An exposed β-sheet poses two chemical problems for a binder: its nonpolar side chains need a closely fitting cover, and any backbone groups that become buried need hydrogen-bond partners in place of water. The target here, the gammaproteobacterial chaperone NapD, presented such a sheet, with a helix alongside, to an antibody Fv.

Target sequence: MNICSAIVHAKPEMAGVVRTDLERFPGVEIHGGVEEGKLIVTLEGENDDALADTMAEFNDVTGVINTVMIYHYCAEESADEEVSK

Starting Fv: VH: EVQLVQSGAEVKKPGSSVKVSCKASGYTLSNYAISWVRQAPGQGLEWMGVIDFTSGRTNYAQKFQGRVTITADESTSTAYMELSSLRSEDTAVYYCARHPILGPEFVTYWGQGTLVTVSS VL: NFMLTQPHSVSESPGKTVTISCTRSSGNIARFAVQWYQQRPGSAPTTVIYENDERPSGVPDRFSGSIDSSSNSASLTISGLKTEDEADYYCQSHSLSSGSDVFGGGTKLTVL

A model of the two together, with the target as the first chain:
């Protein structure tokens, strides 16, 4: 499971609609910035290609100006994950 | 105010190892990474690797794979970088840098640097 | 993987404006946040621009950043140059495929 954080810049007057449309993507969470039109999002995907594809689709959402990746990381390393492999 | 404080300068012999510490202070979100970047005398910045501070997941530059180990101790807010099999070309200033992953402000903060001199 | 190419050096007089370029060799520079670091002689780097065009608190507004998608480059612009701006400047971006930070080669700014 791969995760990245990104900023989705939206036209300020459309930020609420953009938030709603982005939340429909599987593995997407909005962490703030809607009022500024600078949406802080995380994307989950099976691999880096899936993340790249989803991020590219954000640019097709009406009201999105651009999408900028901030950082890439894996979120599922934990001590509680059983060593079953 | 985020502050990164690194351990002091070291003089090492070829073939030995060095372990540099980087202690982070100031309250920040737990979602950040610590990277290690070195700078040989008169040269540019060279990325060595990164650790996700809370999960312990690491990624290393191919050049250093097998010689570098980056670890973290969340209880003391300290990251460590260990470089083994030292050679004269490893003489450099070693920096840690903190990268916020989830914001709200994505500013990278740098440690003061640690000079490691490798000489016979 | 990709490279970030910067001019090796630039110089300009106090009060003038300089622009330092940072060109990405492959992939789209606009898709990944660009940081700019200032490193004065004998000091650690400090962030002067993050997220392409944002300034950290305490960085004067004469520092600005921009992206030009057509040339696949980022730029750091410093207006009203002061002698204290004499430093090395590095751009930095992230590689999704390798999960690594990539630095430009650095630009020495001389203020004459």

All structures and binding effects were model predictions, and experiments might show something different. Residues are numbered sequentially along each chain, without an antibody numbering scheme. Each mutant was compared with the parent sequence, meaning the best design up to that point.

## Mutant 1: heavy-chain V50W+R57F

Heavy-chain V50 grazed target Y71, while heavy-chain R57 lay against target C74 and formed a salt bridge with target E77. With V50W+R57F, the Fv was expected to bind less tightly. No reliable pose emerged. Crowding or loss of the charge could have been responsible, but the substitutions were not tested separately.

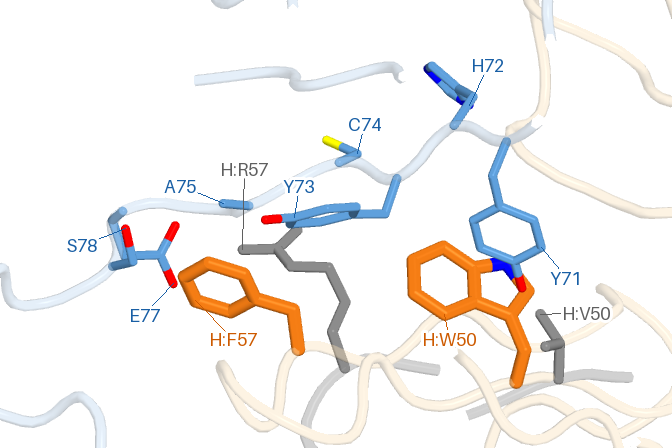
Heavy-chain V50W+R57F near target Y71, C74 and E77, with old side chains gray, new ones orange and target residues blue. Each close-up shows one of several predicted models, with close polar atoms joined by dashes; the text goes by what most predictions agree on, which may be fewer bonds.

## Mutant 2: light-chain R31K

Light-chain R31 made a backbone-to-backbone hydrogen bond with target M69. Following R31K, NapD was predicted to be bound about as well as by the parent sequence, which was retained. Lysine kept the bond, plausibly because it did not involve the side chain. Elsewhere, heavy-chain L102 reached target H31, and the salt bridge to target E77 disappeared.

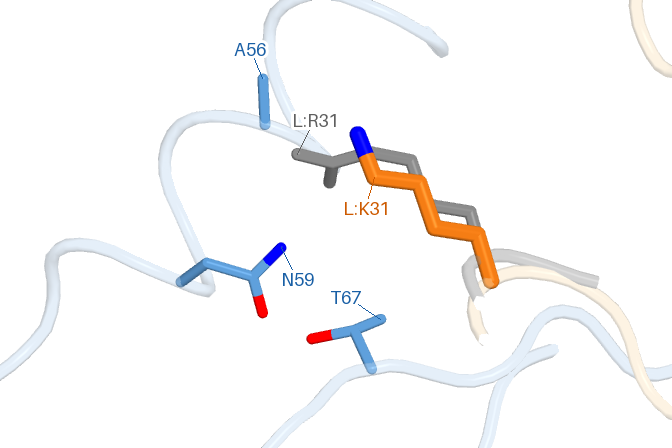
Light-chain R31K with target A56, N59 and T67.

## Mutant 3: heavy-chain L102G+F106V

In CDR-H3, heavy-chain L102 brushed target I40 and T42, and heavy-chain F106 rested on target I7 and I70. The prediction for L102G+F106V was poorer binding. The complex could not be modelled with confidence, and this mutant alone could not show which lost side chain mattered.

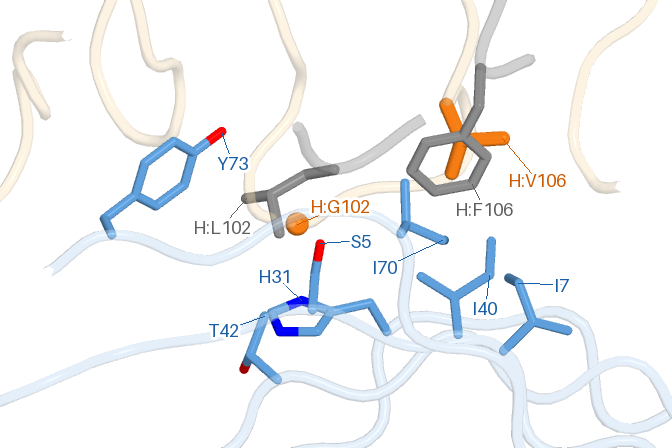
Heavy-chain L102G+F106V with target I7, I40, T42 and I70.

## Mutant 4: heavy-chain F106V

Taken alone, F106V removed the ring that covered target I7 and I70. Of the parent sequence and this mutant, the better predicted binder was the parent. There was no dependable pose to inspect, but valine was probably too short to span both isoleucines.

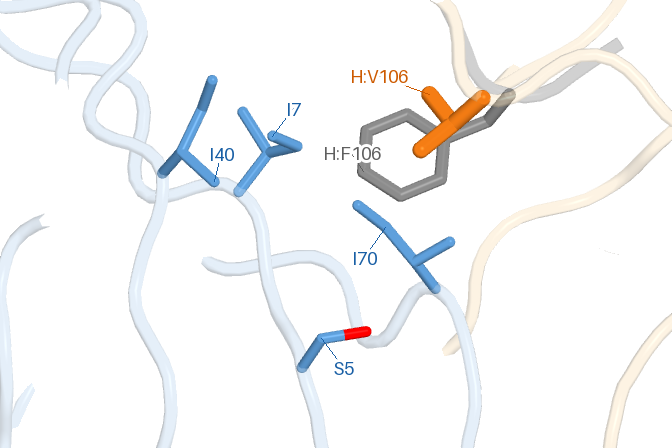
Heavy-chain F106V with target S5, I7, I40 and I70.

## Mutant 5: heavy-chain L102G

The other half of the pair removed a leucine that only skimmed target I40 and T42. With L102G, the Fv was expected to bind less tightly, and its placement was again uncertain. Such light contacts hardly explained the loss, although glycine may have made CDR-H3 too flexible.

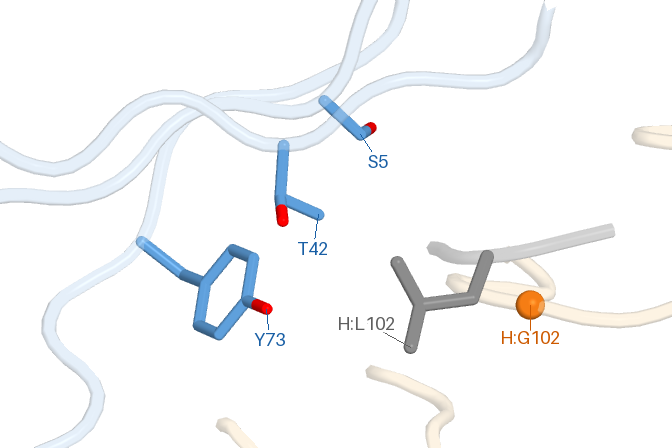
Heavy-chain L102G laid onto the parent's pose, with target S5, T42 and Y73.

## Mutant 6: heavy-chain S55W + light-chain A33V

Heavy-chain S55 scarcely reached target C74. Light-chain A33 touched target I70 and shared a backbone hydrogen bond with target M69. Following S55W+A33V, NapD was predicted to be bound better than by the parent sequence, and both substitutions were carried forward.

The pose shifted. Tryptophan lay against target I3, T42 and Y71, while valine kept alanine's contacts and added target V68. Heavy-chain D52 gained a hydrogen bond to target Y71, and heavy-chain R57 left target C74 and E77 for Y73. Greater burial of nonpolar surface was a likely cause, though neither substitution could be credited alone.

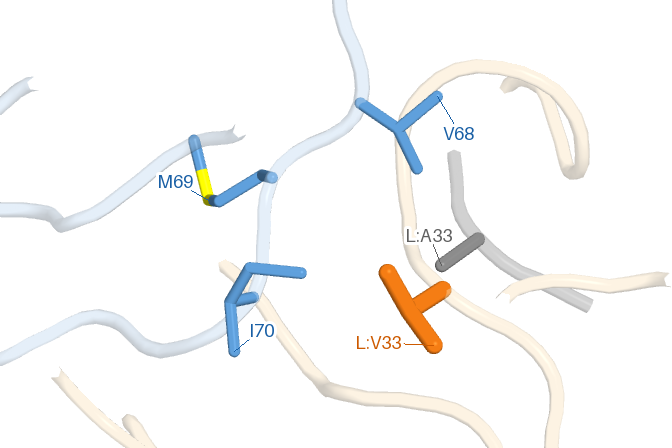
Light-chain A33V with target V68, M69 and I70.

## Mutant 7: heavy-chain D52N

Heavy-chain D52, in CDR-H2, now packed against target Y71 and hydrogen-bonded to it. The computed verdict on D52N was improved binding, and this mutant became the parent sequence.

Asparagine made only marginal contact with that tyrosine. However, heavy-chain N59 gained packing on target Y73 and a hydrogen bond to the target C74 backbone, and the heavy-chain P104 backbone bonded to target K38, while some packing elsewhere was lost. Removing a partly buried charge may have lowered the cost of shedding water.

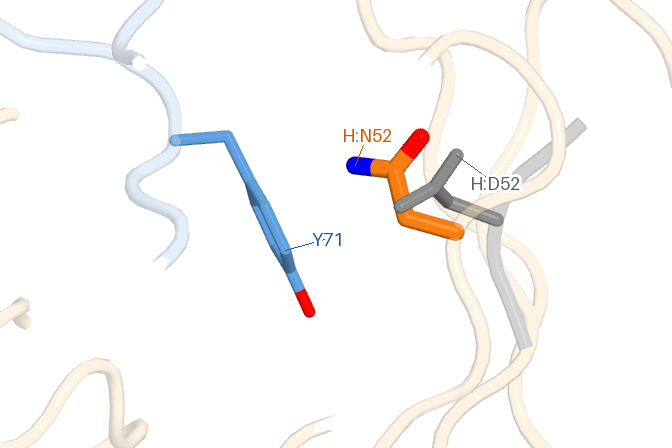
Heavy-chain D52N beside target Y71.

## Mutant 8: light-chain H94F

Light-chain H94, in CDR-L3, sat against target M69 and Y71 and hydrogen-bonded to the target I70 backbone. Between the parent sequence and H94F, the parent was by far the better predicted binder. Phenylalanine touched target I70 and Y71 but could not form the bond, and heavy-chain N59 lost its contacts too. The position seemed to need a polar ring.

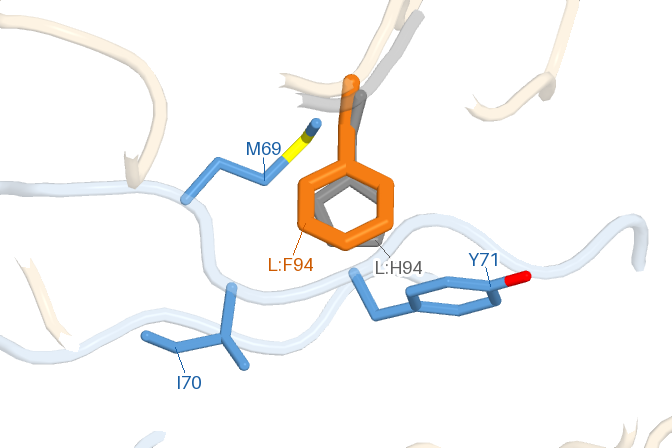
Light-chain H94F with target M69, I70 and Y71.

## Mutant 9: heavy-chain G103R + light-chain F32L

Heavy-chain G103 lay just within reach of target I40, and light-chain F32 covered target M69. With G103R+F32L, the Fv was expected to bind far less tightly. No trustworthy pose was obtained. Arginine may have crowded CDR-H3, or leucine may have covered the methionine poorly, but the two effects could not be separated.

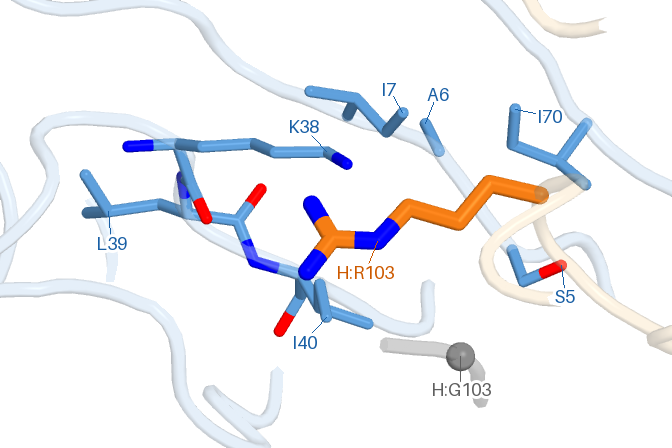
Heavy-chain G103R laid onto the parent's pose, with target I7, K38, I40 and I70.

## Mutant 10: light-chain L96Y

Light-chain L96 sat between helix and sheet, touching target D48, A52, M69 and H72. Following L96Y, NapD was predicted to be bound far worse than by the parent sequence.

Tyrosine kept those contacts and even hydrogen-bonded to the backbone of target D48 and A52, but the heavy chain lost its bonds to target C74 and K38. Accommodating the hydroxyl may have strained the rest of the interface.

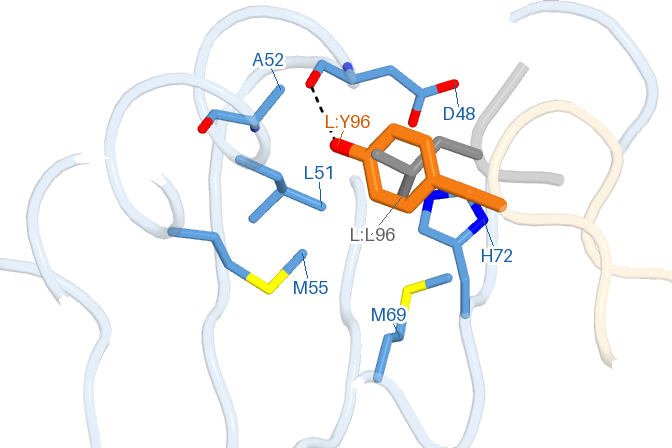
Light-chain L96Y with target D48, A52, M69 and H72.

## Mutant 11: heavy-chain N59R

Heavy-chain N59, in CDR-H2, leaned on target Y73 and hydrogen-bonded to the target C74 backbone. For N59R, the modelled result was poorer binding. Arginine gave up both contacts for a salt bridge with target E77, which was probably too exposed to water to repay the loss.

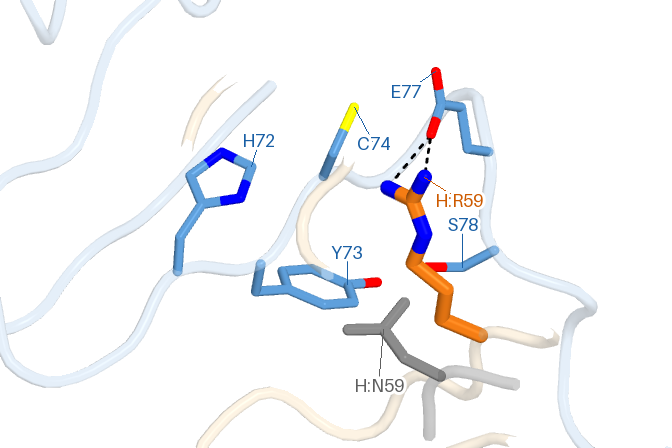
Heavy-chain N59R with target Y73, C74 and E77.

## Mutant 12: light-chain A30L

Light-chain A30, in CDR-L1, made glancing contact with target T67 and V68. Of the parent sequence and A30L, the parent was predicted to bind much better. Leucine touched the same residues just as lightly, and a little packing was gained elsewhere, so the contacts did not explain the result.

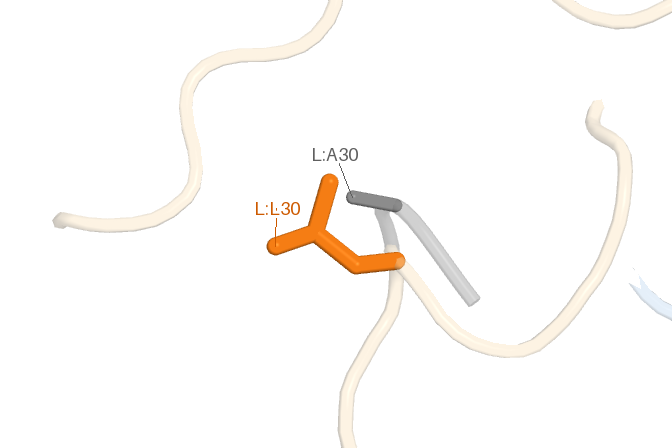
Light-chain A30L, with no target residue close enough to be drawn.

## Mutant 13: heavy-chain N59D

This substitution put a carboxylate in place of the amide that engaged target Y73 and C74. With N59D, the Fv was expected to bind much less tightly. Aspartate only grazed target Y73 and E81, and light-chain H94 lost its bond to target I70. Aspartate cannot donate a hydrogen bond as asparagine can, and the target's acidic tail may also have repelled it.

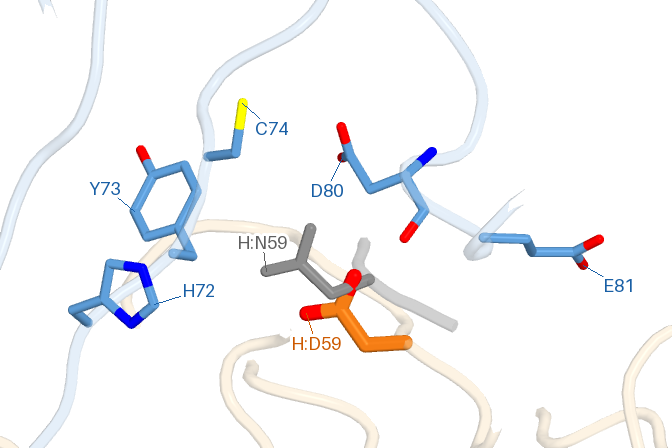
Heavy-chain N59D with target Y73, C74, D80 and E81.

## Mutant 14: heavy-chain N59I

Here the same asparagine beside target Y73 and C74 became a nonpolar residue. Following N59I, NapD was predicted to be bound less well than by the parent sequence. Isoleucine preserved the tyrosine contact without the hydrogen bond. All three replacements lacked that bond, suggesting that a neutral amide able both to pack and to bond suited this position.

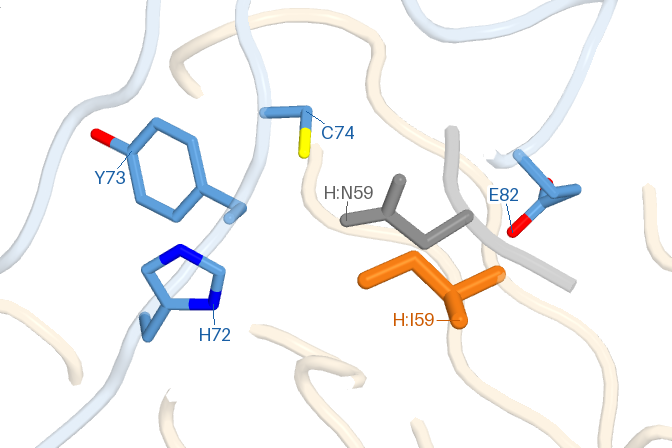
Heavy-chain N59I with target H72, Y73 and C74.

## Mutant 15: heavy-chain I101V

Heavy-chain I101, in CDR-H3, rested on target Y71 and hydrogen-bonded through its backbone to target S5. The prediction for I101V was improved binding, and the substitution joined the parent sequence.

Valine kept both interactions. Heavy-chain P100 and L102 gained packing on target I70 and I40 respectively, and light-chain V33 regained target V68, although hydrogen bonds to target K38 and I70 and a contact with target I7 were lost. Trimming one carbon may have let the loop settle more closely on the sheet.

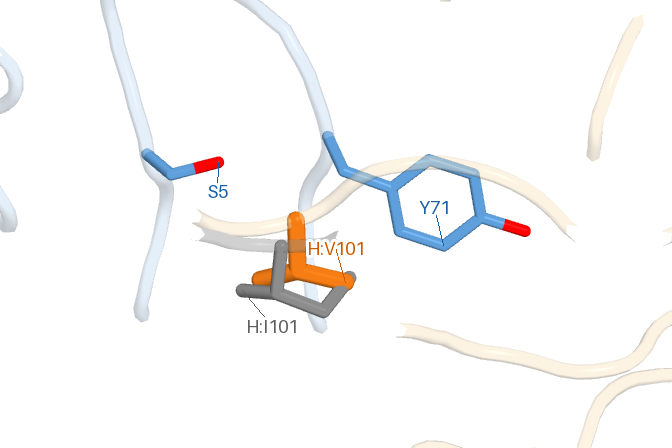
Heavy-chain I101V with target S5 and Y71.

## Mutant 16: heavy-chain W55N

Heavy-chain W55 now spanned two target strands, touching I3, C4 and S5 on one and Y71, H72 and Y73 on the other. Between the parent sequence and W55N, the parent was the far better predicted binder. Asparagine merely brushed target I3 and Y73, the pose moved, and heavy-chain N59 lost its contacts. A small polar group apparently could not replace the broad indole ring.

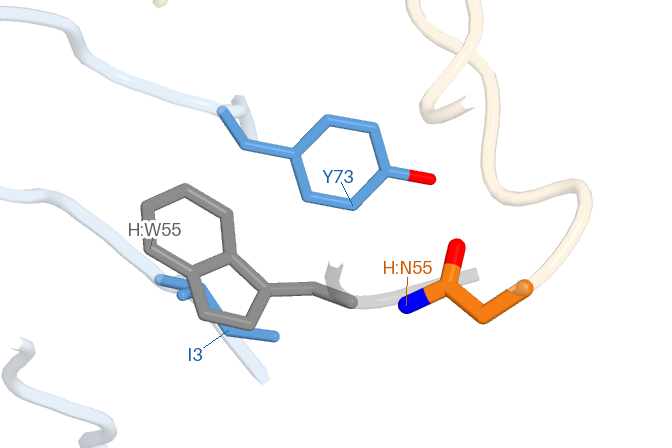
Heavy-chain W55N with target I3 and Y73, the parent laid onto the mutant's pose.

## Mutant 17: light-chain L96F

In the current parent sequence, light-chain L96 touched target C4, D48, L51, A52 and M69. With L96F, the Fv was expected to bind about as tightly, and leucine was retained.

Phenylalanine exchanged target C4 for M55. Heavy-chain N59 lost its bond to target C74, so that bond was not always essential. The contrast with L96Y pointed to the hydroxyl, more than the ring, as the earlier problem, although the two mutants had different parents.

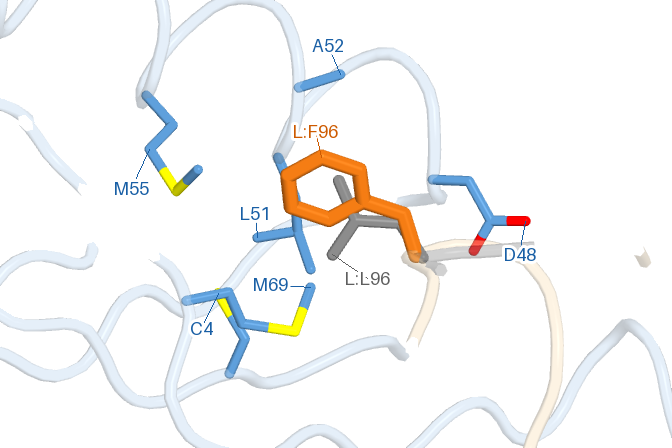
Light-chain L96F with target D48, L51, A52, M55 and M69.

## Mutant 18: heavy-chain W55M+G56K

Heavy-chain W55 bridged the two target strands, whereas its neighbour G56 had no consistent contact. Following W55M+G56K, NapD was predicted to be bound far worse than by the parent sequence. Methionine held target I3, C4 and Y73 but not S5, Y71 or H72, and lysine found no steady partner. Reduced coverage would agree with W55N, though replacing glycine may also have distorted the loop.

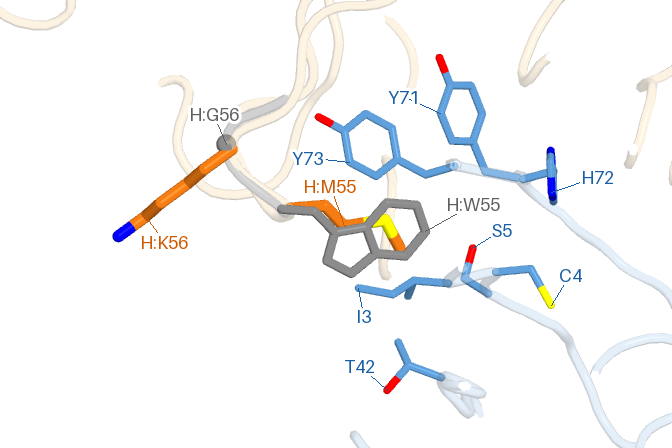
Heavy-chain W55M+G56K with target I3, C4, S5, Y71 and Y73.

## What the predictions favored

The best design overall was mutant 15, carrying heavy-chain D52N+S55W+I101V and light-chain A33V. It was predicted to bind far better than the starting Fv, with moderate confidence in the modelled interface.

Final Fv: VH: EVQLVQSGAEVKKPGSSVKVSCKASGYTLSNYAISWVRQAPGQGLEWMGVINFTWGRTNYAQKFQGRVTITADESTSTAYMELSSLRSEDTAVYYCARHPVLGPEFVTYWGQGTLVTVSS VL: NFMLTQPHSVSESPGKTVTISCTRSSGNIARFVVQWYQQRPGSAPTTVIYENDERPSGVPDRFSGSIDSSSNSASLTISGLKTEDEADYYCQSHSLSSGSDVFGGGTKLTVL

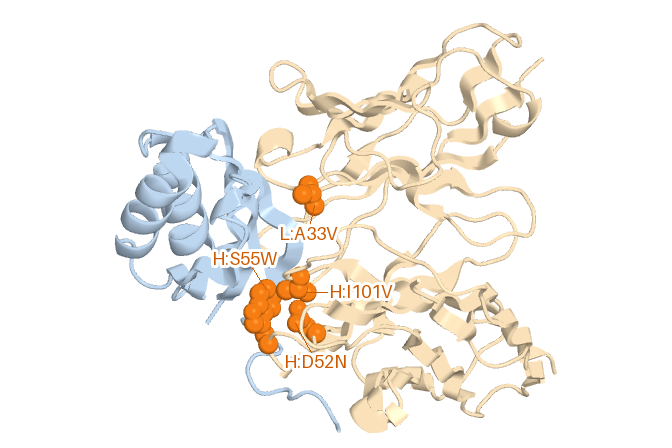
The whole final complex, with NapD pale blue, the Fv pale orange and side chains that differ from the start as orange spheres.

The interface centred on the target strand from V68 to Y73. Light-chain R31 and V33 paired with the target M69 backbone, light-chain F32 covered its side chain, and light-chain E51 formed a salt bridge with target K38. On the light chain, the predictions favored a small residue at 30, arginine or lysine at 31, histidine at 94, and leucine or phenylalanine at 96, between the target's helix and sheet.

On the heavy chain, they favored tryptophan at 55 across two target strands, and neutral amides at 52 and 59. In CDR-H3, they favored a compact valine at 101 against target Y71, leucine at 102 against target I40, and phenylalanine at 106 over target I70.

The predictions argued against charge at heavy-chain 59, aspartate at heavy-chain 52, and shrinking heavy-chain 55, 102 or 106. They also disfavored leucine at light-chain 30, phenylalanine at light-chain 94 and tyrosine at light-chain 96. Overall, they preferred close nonpolar packing with neutral partners for the target's backbone, and an added salt bridge or hydrogen bond did not by itself make a better design.